Mutating a minibinder against a Nocardioides SRPBCC protein

The target is an SRPBCC domain-containing protein from Nocardioides.

Target sequence: MSRTDQPFSVAYSLSRLLPADPCAVFAAWTTATGLAAWLGPEEYDVPSGRAVMDARAGGTWGLVMVAPDGSESRLGGKVREVDHPRRLVLTTGDPANTAGDTASVVTLQLVSAGDGTSMHFHQAGVNTSSEHAEQARQGWLHFFDRLERHLRST

Starting binder sequence: SKELLEKMKKIAFSNLDFLKEELLKRVKGKDREEVRRKFDELIEEVKKIKRLKDFDEMFRKLRKIFEKFGPDDSGLSMKLINFWLKYKKIKKEQ

Computed backbone of the complex, before any changes:
Amino acid sequence: MSRTDQPFSVAYSLSRLLPADPCAVFAAWTTATGLAAWLGPEEYDVPSGRAVMDARAGGTWGLVMVAPDGSESRLGGKVREVDHPRRLVLTTGDPANTAGDTASVVTLQLVSAGDGTSMHFHQAGVNTSSEHAEQARQGWLHFFDRLERHLRST
Amino acid sequence: SKELLEKMKKIAFSNLDFLKEELLKRVKGKDREEVRRKFDELIEEVKKIKRLKDFDEMFRKLRKIFEKFGPDDSGLSMKLINFWLKYKKIKKEQ
Repeated sequence: MSRTDQPFSVAYSLSRLLPADPCAVFAAWTTATGLAAWLGPEEYDVPSGRAVMDARAGGTWGLVMVAPDGSESRLGGKVREVDHPRRLVLTTGDPANTAGDTASVVTLQLVSAGDGTSMHFHQAGVNTSSEHAEQARQGWLHFFDRLERHLRST
Repeated sequence: SKELLEKMKKIAFSNLDFLKEELLKRVKGKDREEVRRKFDELIEEVKKIKRLKDFDEMFRKLRKIFEKFGPDDSGLSMKLINFWLKYKKIKKEQ
């Protein structure tokens, strides 16, 4: 149910069948080396030595993404919940920062599915437009293609 | 072609306006004038783009703006990345 006078917020869910058990999928999200291997555009480099992932409630996560032209940008946030190997909640950015409409909350739930995992992903942004939410959704689909390739290679 | 180019220009104007406004909220003093000037230059360059591949240079300049003036703000970084990925997808449709 939407209210017209509330801050605009668009949430969406994605589901993905992944070729690894829940523990392996969880590790790809909750270790610095795992996260750096797949989170980011294909053409960027994400050095694992500069990544951080403190996988506990109240922890911080972050990556440095290096474009082909050498320019750097950072992605990160807070870890809110960790329930290995079933559930992870983290932020991108700081939702408490009222200066921007760019923060989000990511919720993962992992369910064993045969030899693999059904990954349920939910993302909610604060003050995100529907256009930006659609761009973000497509971005996550791209990252999940990379996650799947990463899991197959290990 | 021409349809994909005009689609990409509309997307670029919308994203550049958004990113300019958000970055200006985070930048102070003389840097605000430089950020405004650099974004205005990018917008004028986009008006003149005739081929989709020419957006590669727009993105290089945009990344340099954020490298110099952007805060450690994951939300803005994600918006820039998603904008780049949208461009890559449109470019593949060509």

All structures and binding effects described here are predicted by computation, and none has been measured.

The first variant carries the binder mutations Asn15→Leu/Ser74→Gly/Trp84→Asn, and its predicted binding is much weaker than that of the starting design, its parent. Asn15, in helix 1, hydrogen bonds to target Gln135, which leucine cannot do. Ser74, in the loop before helix 4, lies against target Leu75 and Gly76 and bonds to the latter's backbone, whereas glycine only grazes that strand. In helix 4, Trp84 covers target Pro41, Glu43 and Tyr44, a patch the smaller asparagine hardly reaches. Any of these losses could contribute, and new contacts from binder Asp73 and Leu76 do not compensate.

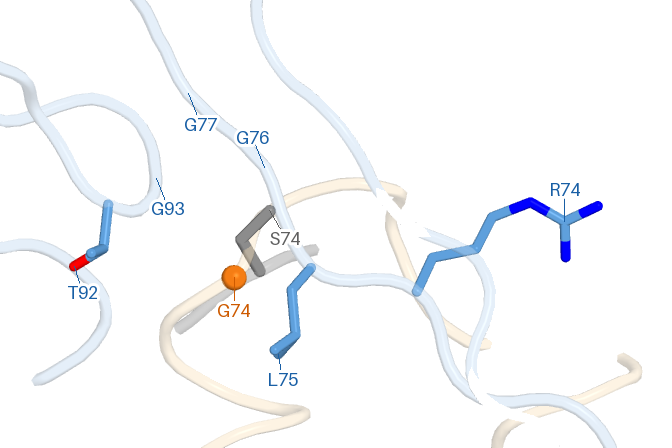
Ser74→Gly beside target Arg74, Leu75 and Gly76, with the old side chain in gray, the new one in orange and target residues in blue. In every panel, a dashed line is a polar contact in that particular model; the text counts only contacts that most of the models share.

Arg63→Val/Lys88→Arg is predicted to impair binding severely. In the parent, helix 3 residue Arg63 rests on target Ala67 and Ser71 and forms a salt bridge with Asp69, while Lys88 in helix 4 pairs with target Glu43. The variant cannot be placed reliably on the target, so its contacts are unknown. Arginine preserves the charge at 88, which makes the short, uncharged valine at 63 the likelier cause.

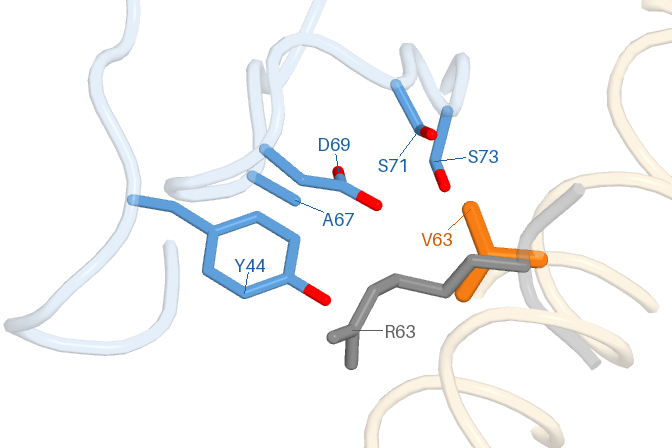
Arg63→Val near target Ala67, Asp69 and Ser71.

With Arg63→Phe/Lys64→Thr/Asn82→Phe, predicted affinity is lower. Binder Phe63 finds target Tyr44 but gives up the salt bridge to Asp69, and neighboring Thr64 loses the lysine's faint contact with target Ser71. In helix 4, Asn82 touches only target Gln135, while phenylalanine also reaches Ala136, Gly139, Trp140 and Phe143. That packing looks favorable, but the changes in helix 3 may outweigh it. The starting design remains the parent.

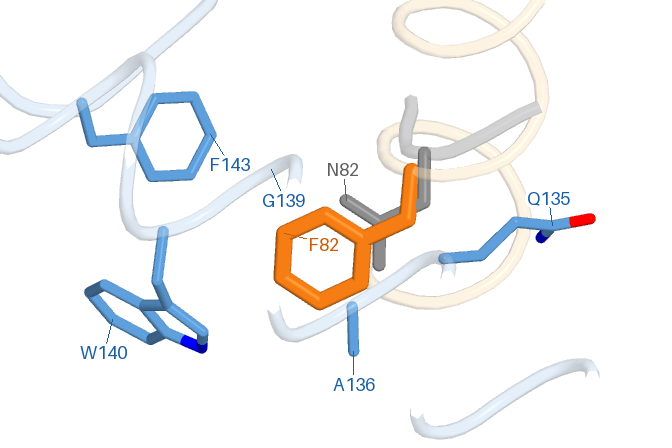
Asn82→Phe with target Gln135, Ala136, Gly139, Trp140 and Phe143.

Predicted binding is far weaker for Ser74→Asp/Met78→Asp, and no dependable complex emerges. The parent's Met78, in helix 4, sits against target Leu75 and Phe143, where a carboxylate would shed water without finding a partner. Aspartate at binder position 74 also lacks the hydroxyl that serine can donate to the target backbone. Both changes plausibly do harm.

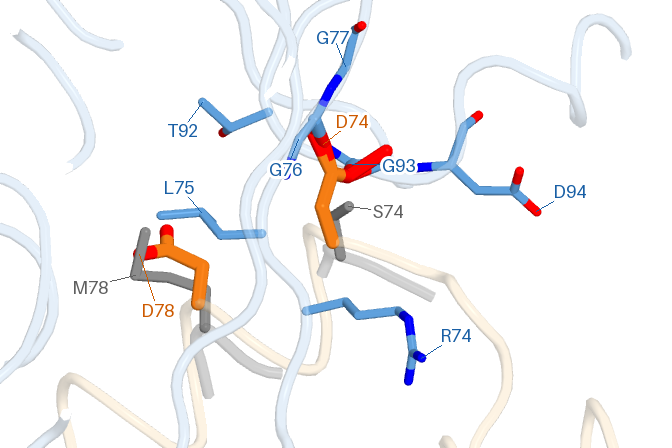
Ser74→Asp/Met78→Asp near target Arg74, Leu75, Gly76 and Thr92.

Arg63→Leu/Gly75→Ser/Leu85→Phe gives much lower predicted affinity, with the binding mode left uncertain. Leucine at 63 cannot pair with target Asp69. Binder Gly75, at the start of helix 4, just brushes target Thr102, and serine adds a side chain there. Further along that helix, Leu85 nestles against target His142 and Phe143, where a rigid ring might fit poorly. These effects cannot be separated.

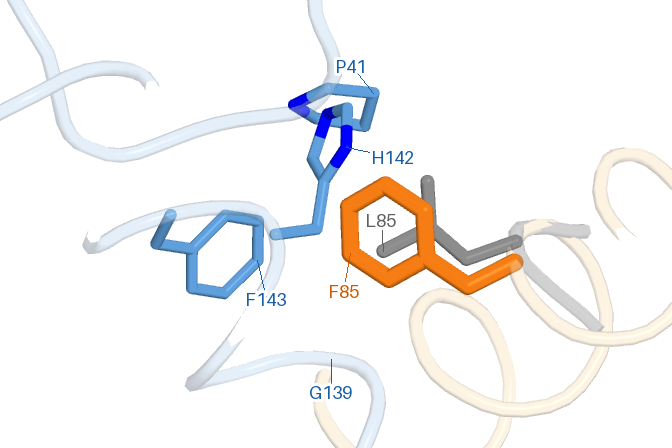
Leu85→Phe laid onto the parent's pose, near target Pro41, His142 and Phe143.

The variant Ser14→Lys/Arg63→Gln/Leu85→Ala is also predicted to impair binding greatly, and it finds no convincing position on the target. Ser14, in helix 1, has no stable target contact to lose. Glutamine at 63 is polar but cannot form the salt bridge, and alanine at 85 removes most of the side chain that meets target His142 and Phe143. Those two mutations are the more obvious suspects.

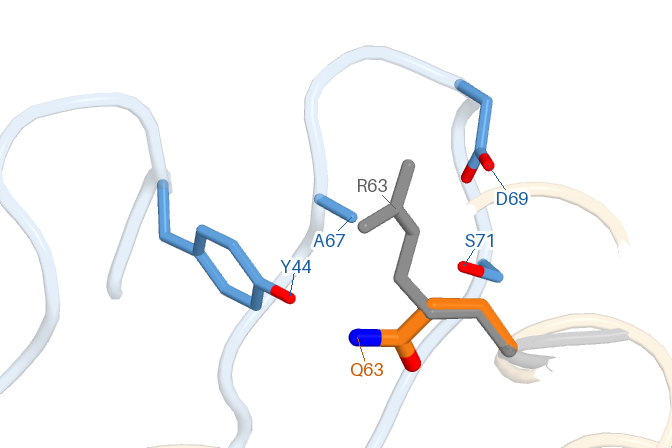
Arg63→Gln superimposed on the parent's pose, near target Ala67, Asp69 and Ser71.

For Ser74→Glu/Lys79→Leu/Leu85→Gly, predicted binding is much weaker, again without a trustworthy structure. Glutamate puts a longer, charged group where binder Ser74 fits against the target strand, and leucine replaces the helix 4 lysine that leans on target Thr102. Glycine at 85 removes the hydrophobic side chain altogether and may also destabilize the helix.

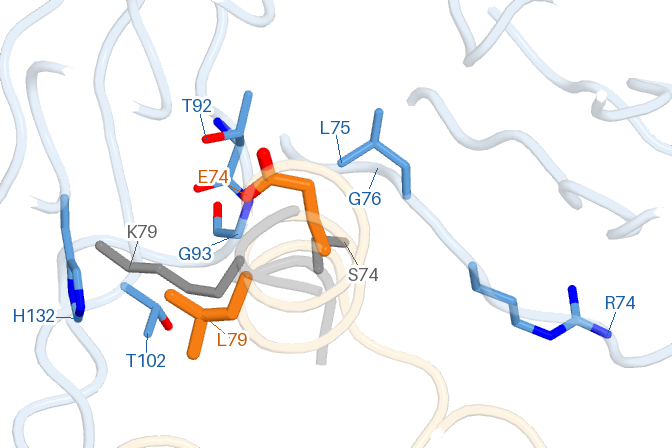
Ser74→Glu/Lys79→Leu laid onto the parent's pose, near target Leu75, Gly76 and Thr102.

Lys64→Arg/Ile81→Val leaves predicted affinity essentially unchanged. Binder residue 64 stays peripheral, brushing target Asp69 instead of Ser71. In helix 4, valine keeps the contacts of Ile81 with target Pro41, Tyr44 and Met65 and also touches Phe143. This nonpolar patch appears to accept a smaller branched residue, but without an advantage the parent is kept.

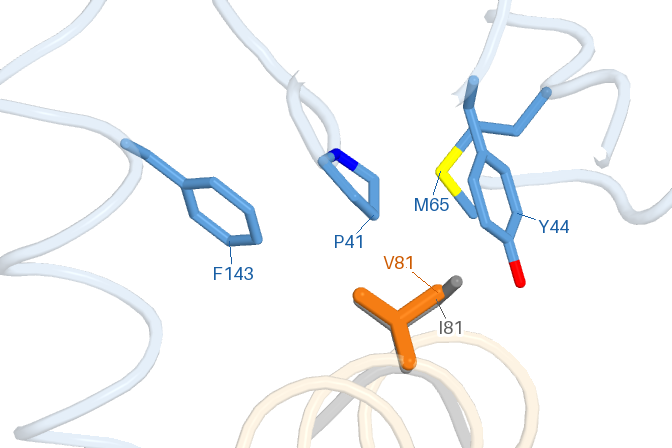
Ile81→Val among target Pro41, Tyr44, Met65 and Phe143.

Predicted binding is about the same with Ile81→Leu/Trp84→Tyr. Binder Leu81 meets the same target residues as isoleucine. Tyr84 still covers target Pro41, Glu43 and Tyr44, as a broad aromatic ring can, and adds a hydrogen bond to Glu43. The extra bond brings no evident net gain, and neither mutation is adopted here.

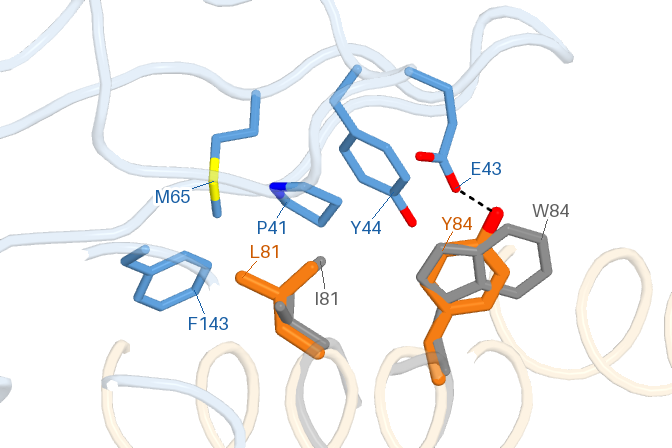
Ile81→Leu/Trp84→Tyr with target Pro41, Glu43, Tyr44 and Met65.

Asn82→Phe/Trp84→Tyr is predicted to improve binding. Binder Phe82 extends from target Gln135 across Ala136, Gly139, Trp140 and Phe143, and Tyr84 again bonds to target Glu43. Glycine has no side chain, so Gly139 presumably leaves room for a ring to lie against the target helix. Elsewhere, binder Ser74 gains a bond to the backbone of target Gly93, while binder Asp72 loses its salt bridge to target Arg74.

Since Tyr84 was part of a neutral variant, Phe82 is the likelier source of the gain, although neither is tested alone. Its earlier appearance in a variant with lower predicted affinity shows how companions can mask a promising mutation. This design becomes the parent.

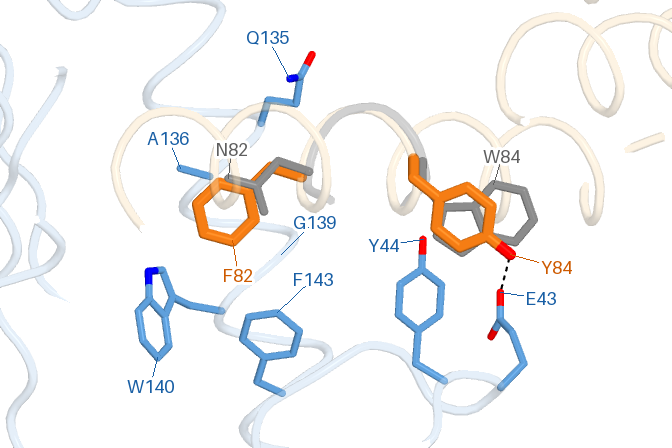
Asn82→Phe/Trp84→Tyr with target Glu43, Tyr44, Ala136, Gly139, Trp140 and Phe143.

Glu22→Asp/Arg26→Gly/Lys88→Glu makes little difference to predicted binding. In helix 1, residue 22 barely reaches the target loop around Gly100 either before or after. Gly26 forfeits the arginine's salt bridge to target Asp101 and its hydrogen bond to Thr102, and Glu88 puts a like charge beside target Glu43. The contacts suggest a penalty that does not appear, perhaps because water screens these charges. The parent is retained.

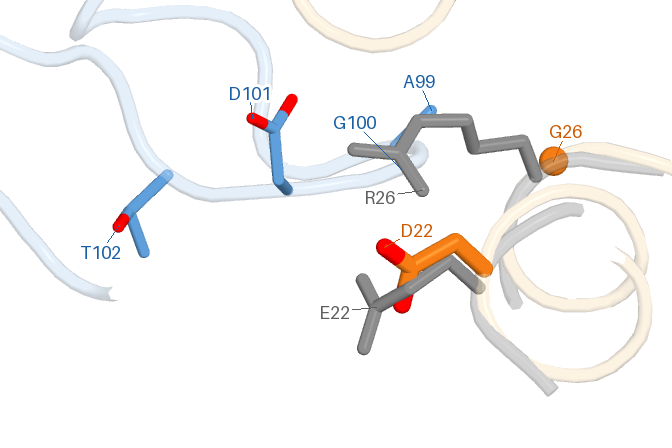
Arg26→Gly/Glu22→Asp beside target Ala99, Gly100, Asp101 and Thr102.

Predicted affinity holds steady with Ile81→Phe/Tyr84→Trp/Lys86→Val, all in helix 4. Phe81 occupies the same patch of target Pro41, Tyr44 and Met65, so this site seems to tolerate larger hydrophobes too. Trp84 keeps a hydrogen bond to target Glu43 but loses touch with Tyr44, and Val86 meets target Gln135 as lysine did. These largely equivalent exchanges are not carried forward.

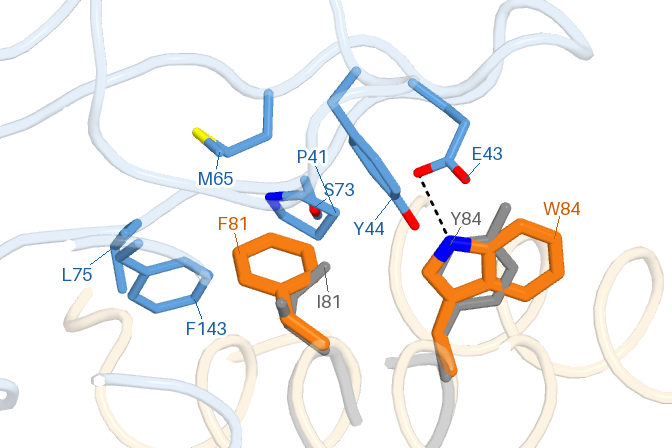
Ile81→Phe/Tyr84→Trp with target Pro41, Glu43, Tyr44 and Met65.

Ile11→Ala/Phe18→Val/Phe82→Leu yields similar predicted binding, so the parent stays. In helix 1, alanine loses only a marginal contact with target Gln135, and Val18 still meets target His132. Binder Leu82 no longer reaches target Gln135 or Trp140 but keeps Ala136, Gly139 and Phe143. Position 82 therefore seems to need hydrophobic bulk more than an aromatic ring specifically.

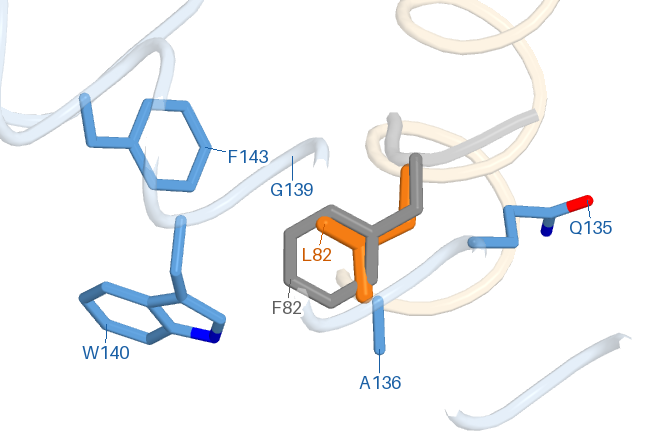
Phe82→Leu with target Ala136, Gly139, Trp140 and Phe143.

With Glu22→His/Glu67→Ser/Met78→Phe, predicted binding is stronger. Binder Met78 touches target Leu75 and Trp140 in the parent, whereas phenylalanine also reaches Leu39, Trp61, Thr92 and Phe143, apparently filling a hydrophobic pocket more completely. His22 replaces a barely engaged acid near an acidic loop. It lies against target Asp101, Thr102 and Asn127 and bonds to the backbones of the latter two.

In helix 3, Ser67 keeps the glutamate's contacts with target Ser71 and Glu72 and adds hydrogen bonds from its own backbone to Glu72 and Arg74. Binder Phe66 and Gly70 also bond to target Arg74, suggesting that the small serine lets this segment settle closer, though binder Ser74 loses some of its hold on the strand. Each mutation offers a plausible benefit, so credit belongs to the set, which becomes the new parent.

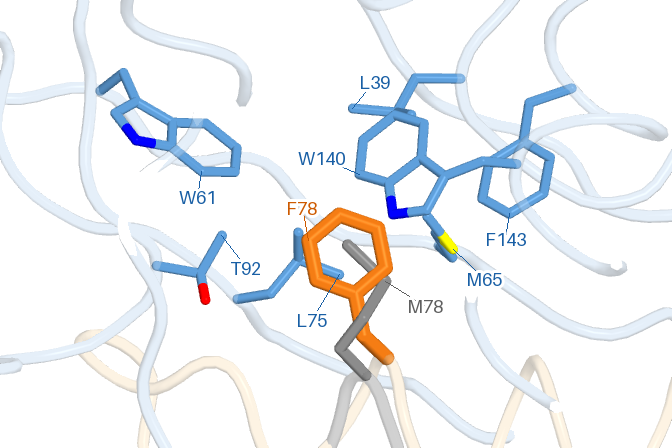
Met78→Phe among target Leu39, Trp61, Leu75, Thr92, Trp140 and Phe143.

Phe18→His/Asp73→Thr/Ser77→Arg has no clear effect on predicted affinity. Binder His18 keeps target His132 but loses Thr102 and Thr128. Thr73, in the binder loop, gains packing on target Leu75 and Gly76 and a backbone bond to target Arg74. In helix 4, Arg77 trades the serine's bond to that same backbone for one to target Ser73. Gains and losses appear to cancel, and the parent stands.

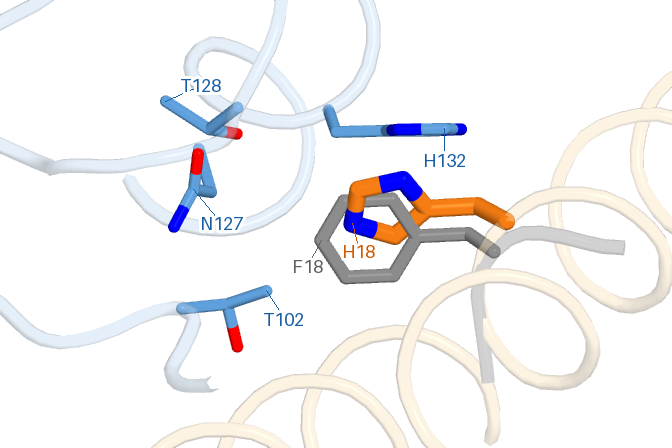
Phe18→His near target Thr102, Asn127, Thr128 and His132.

Asn15→Leu/Leu85→His is predicted to impair binding sharply. The parent's Asn15 hydrogen bonds to target His132 and Gln135, but leucine makes no lasting contact, and neighboring Ser14 loses its bonds to target Glu131 and His132. The more polar His85 keeps only target His142, giving up the leucine's packing on Pro41 and Phe143. Either loss could matter, and new contacts from binder Phe83 do not rescue the variant.

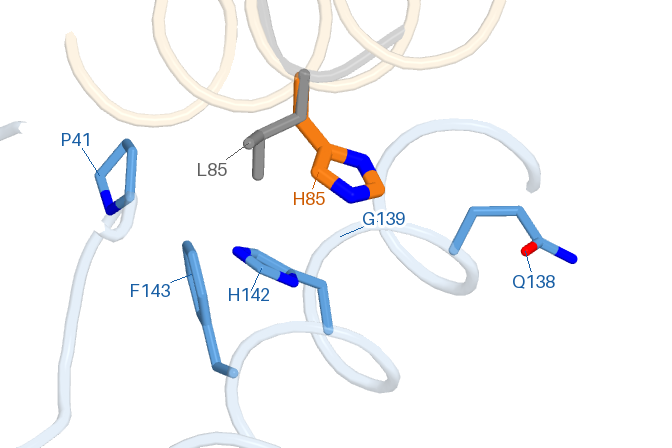
Leu85→His near target Pro41, His142 and Phe143.

The best design overall is therefore the parent carrying Glu22→His/Glu67→Ser/Met78→Phe/Asn82→Phe/Trp84→Tyr. Its predicted binding is stronger than that of the starting design, and its interface is modelled with confidence.

Final binder sequence: SKELLEKMKKIAFSNLDFLKEHLLKRVKGKDREEVRRKFDELIEEVKKIKRLKDFDEMFRKLRKIFSKFGPDDSGLSFKLIFFYLKYKKIKKEQ

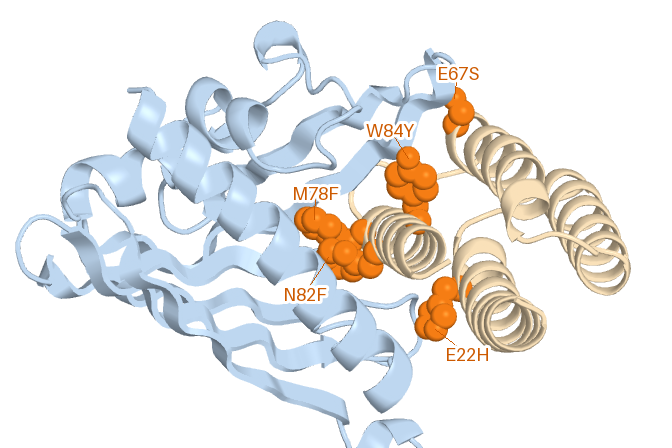
The final complex, with the target in pale blue, the binder in pale orange and side chains that differ from the start as orange spheres.

Against this target, the predictions favor a hydrophobic face on binder helix 4. Phenylalanine at 78 suits the pocket lined by target Leu75, Trp140 and Phe143, and phenylalanine or leucine at 82 covers target Ala136 and Gly139. Position 81 accepts valine, isoleucine, leucine or phenylalanine, while 84 does well with tyrosine or tryptophan over target Pro41 and Glu43. Position 85 is best left as leucine, since every variant replacing it has much lower predicted affinity.

Around that face, the predictions favor keeping binder Asn15 for target His132 and Gln135, Arg63 for target Asp69, and Ser74 beside target Gly76, and they support His22 and Ser67 for backbone hydrogen bonds. Positions 18, 26 and 88 appear more forgiving. The changes to avoid are acids at 74 or 78, glycine at 74, a small polar residue at 84, and loss of Asn15, Arg63 or Leu85, although each of these warnings is inferred from mutations made in combination.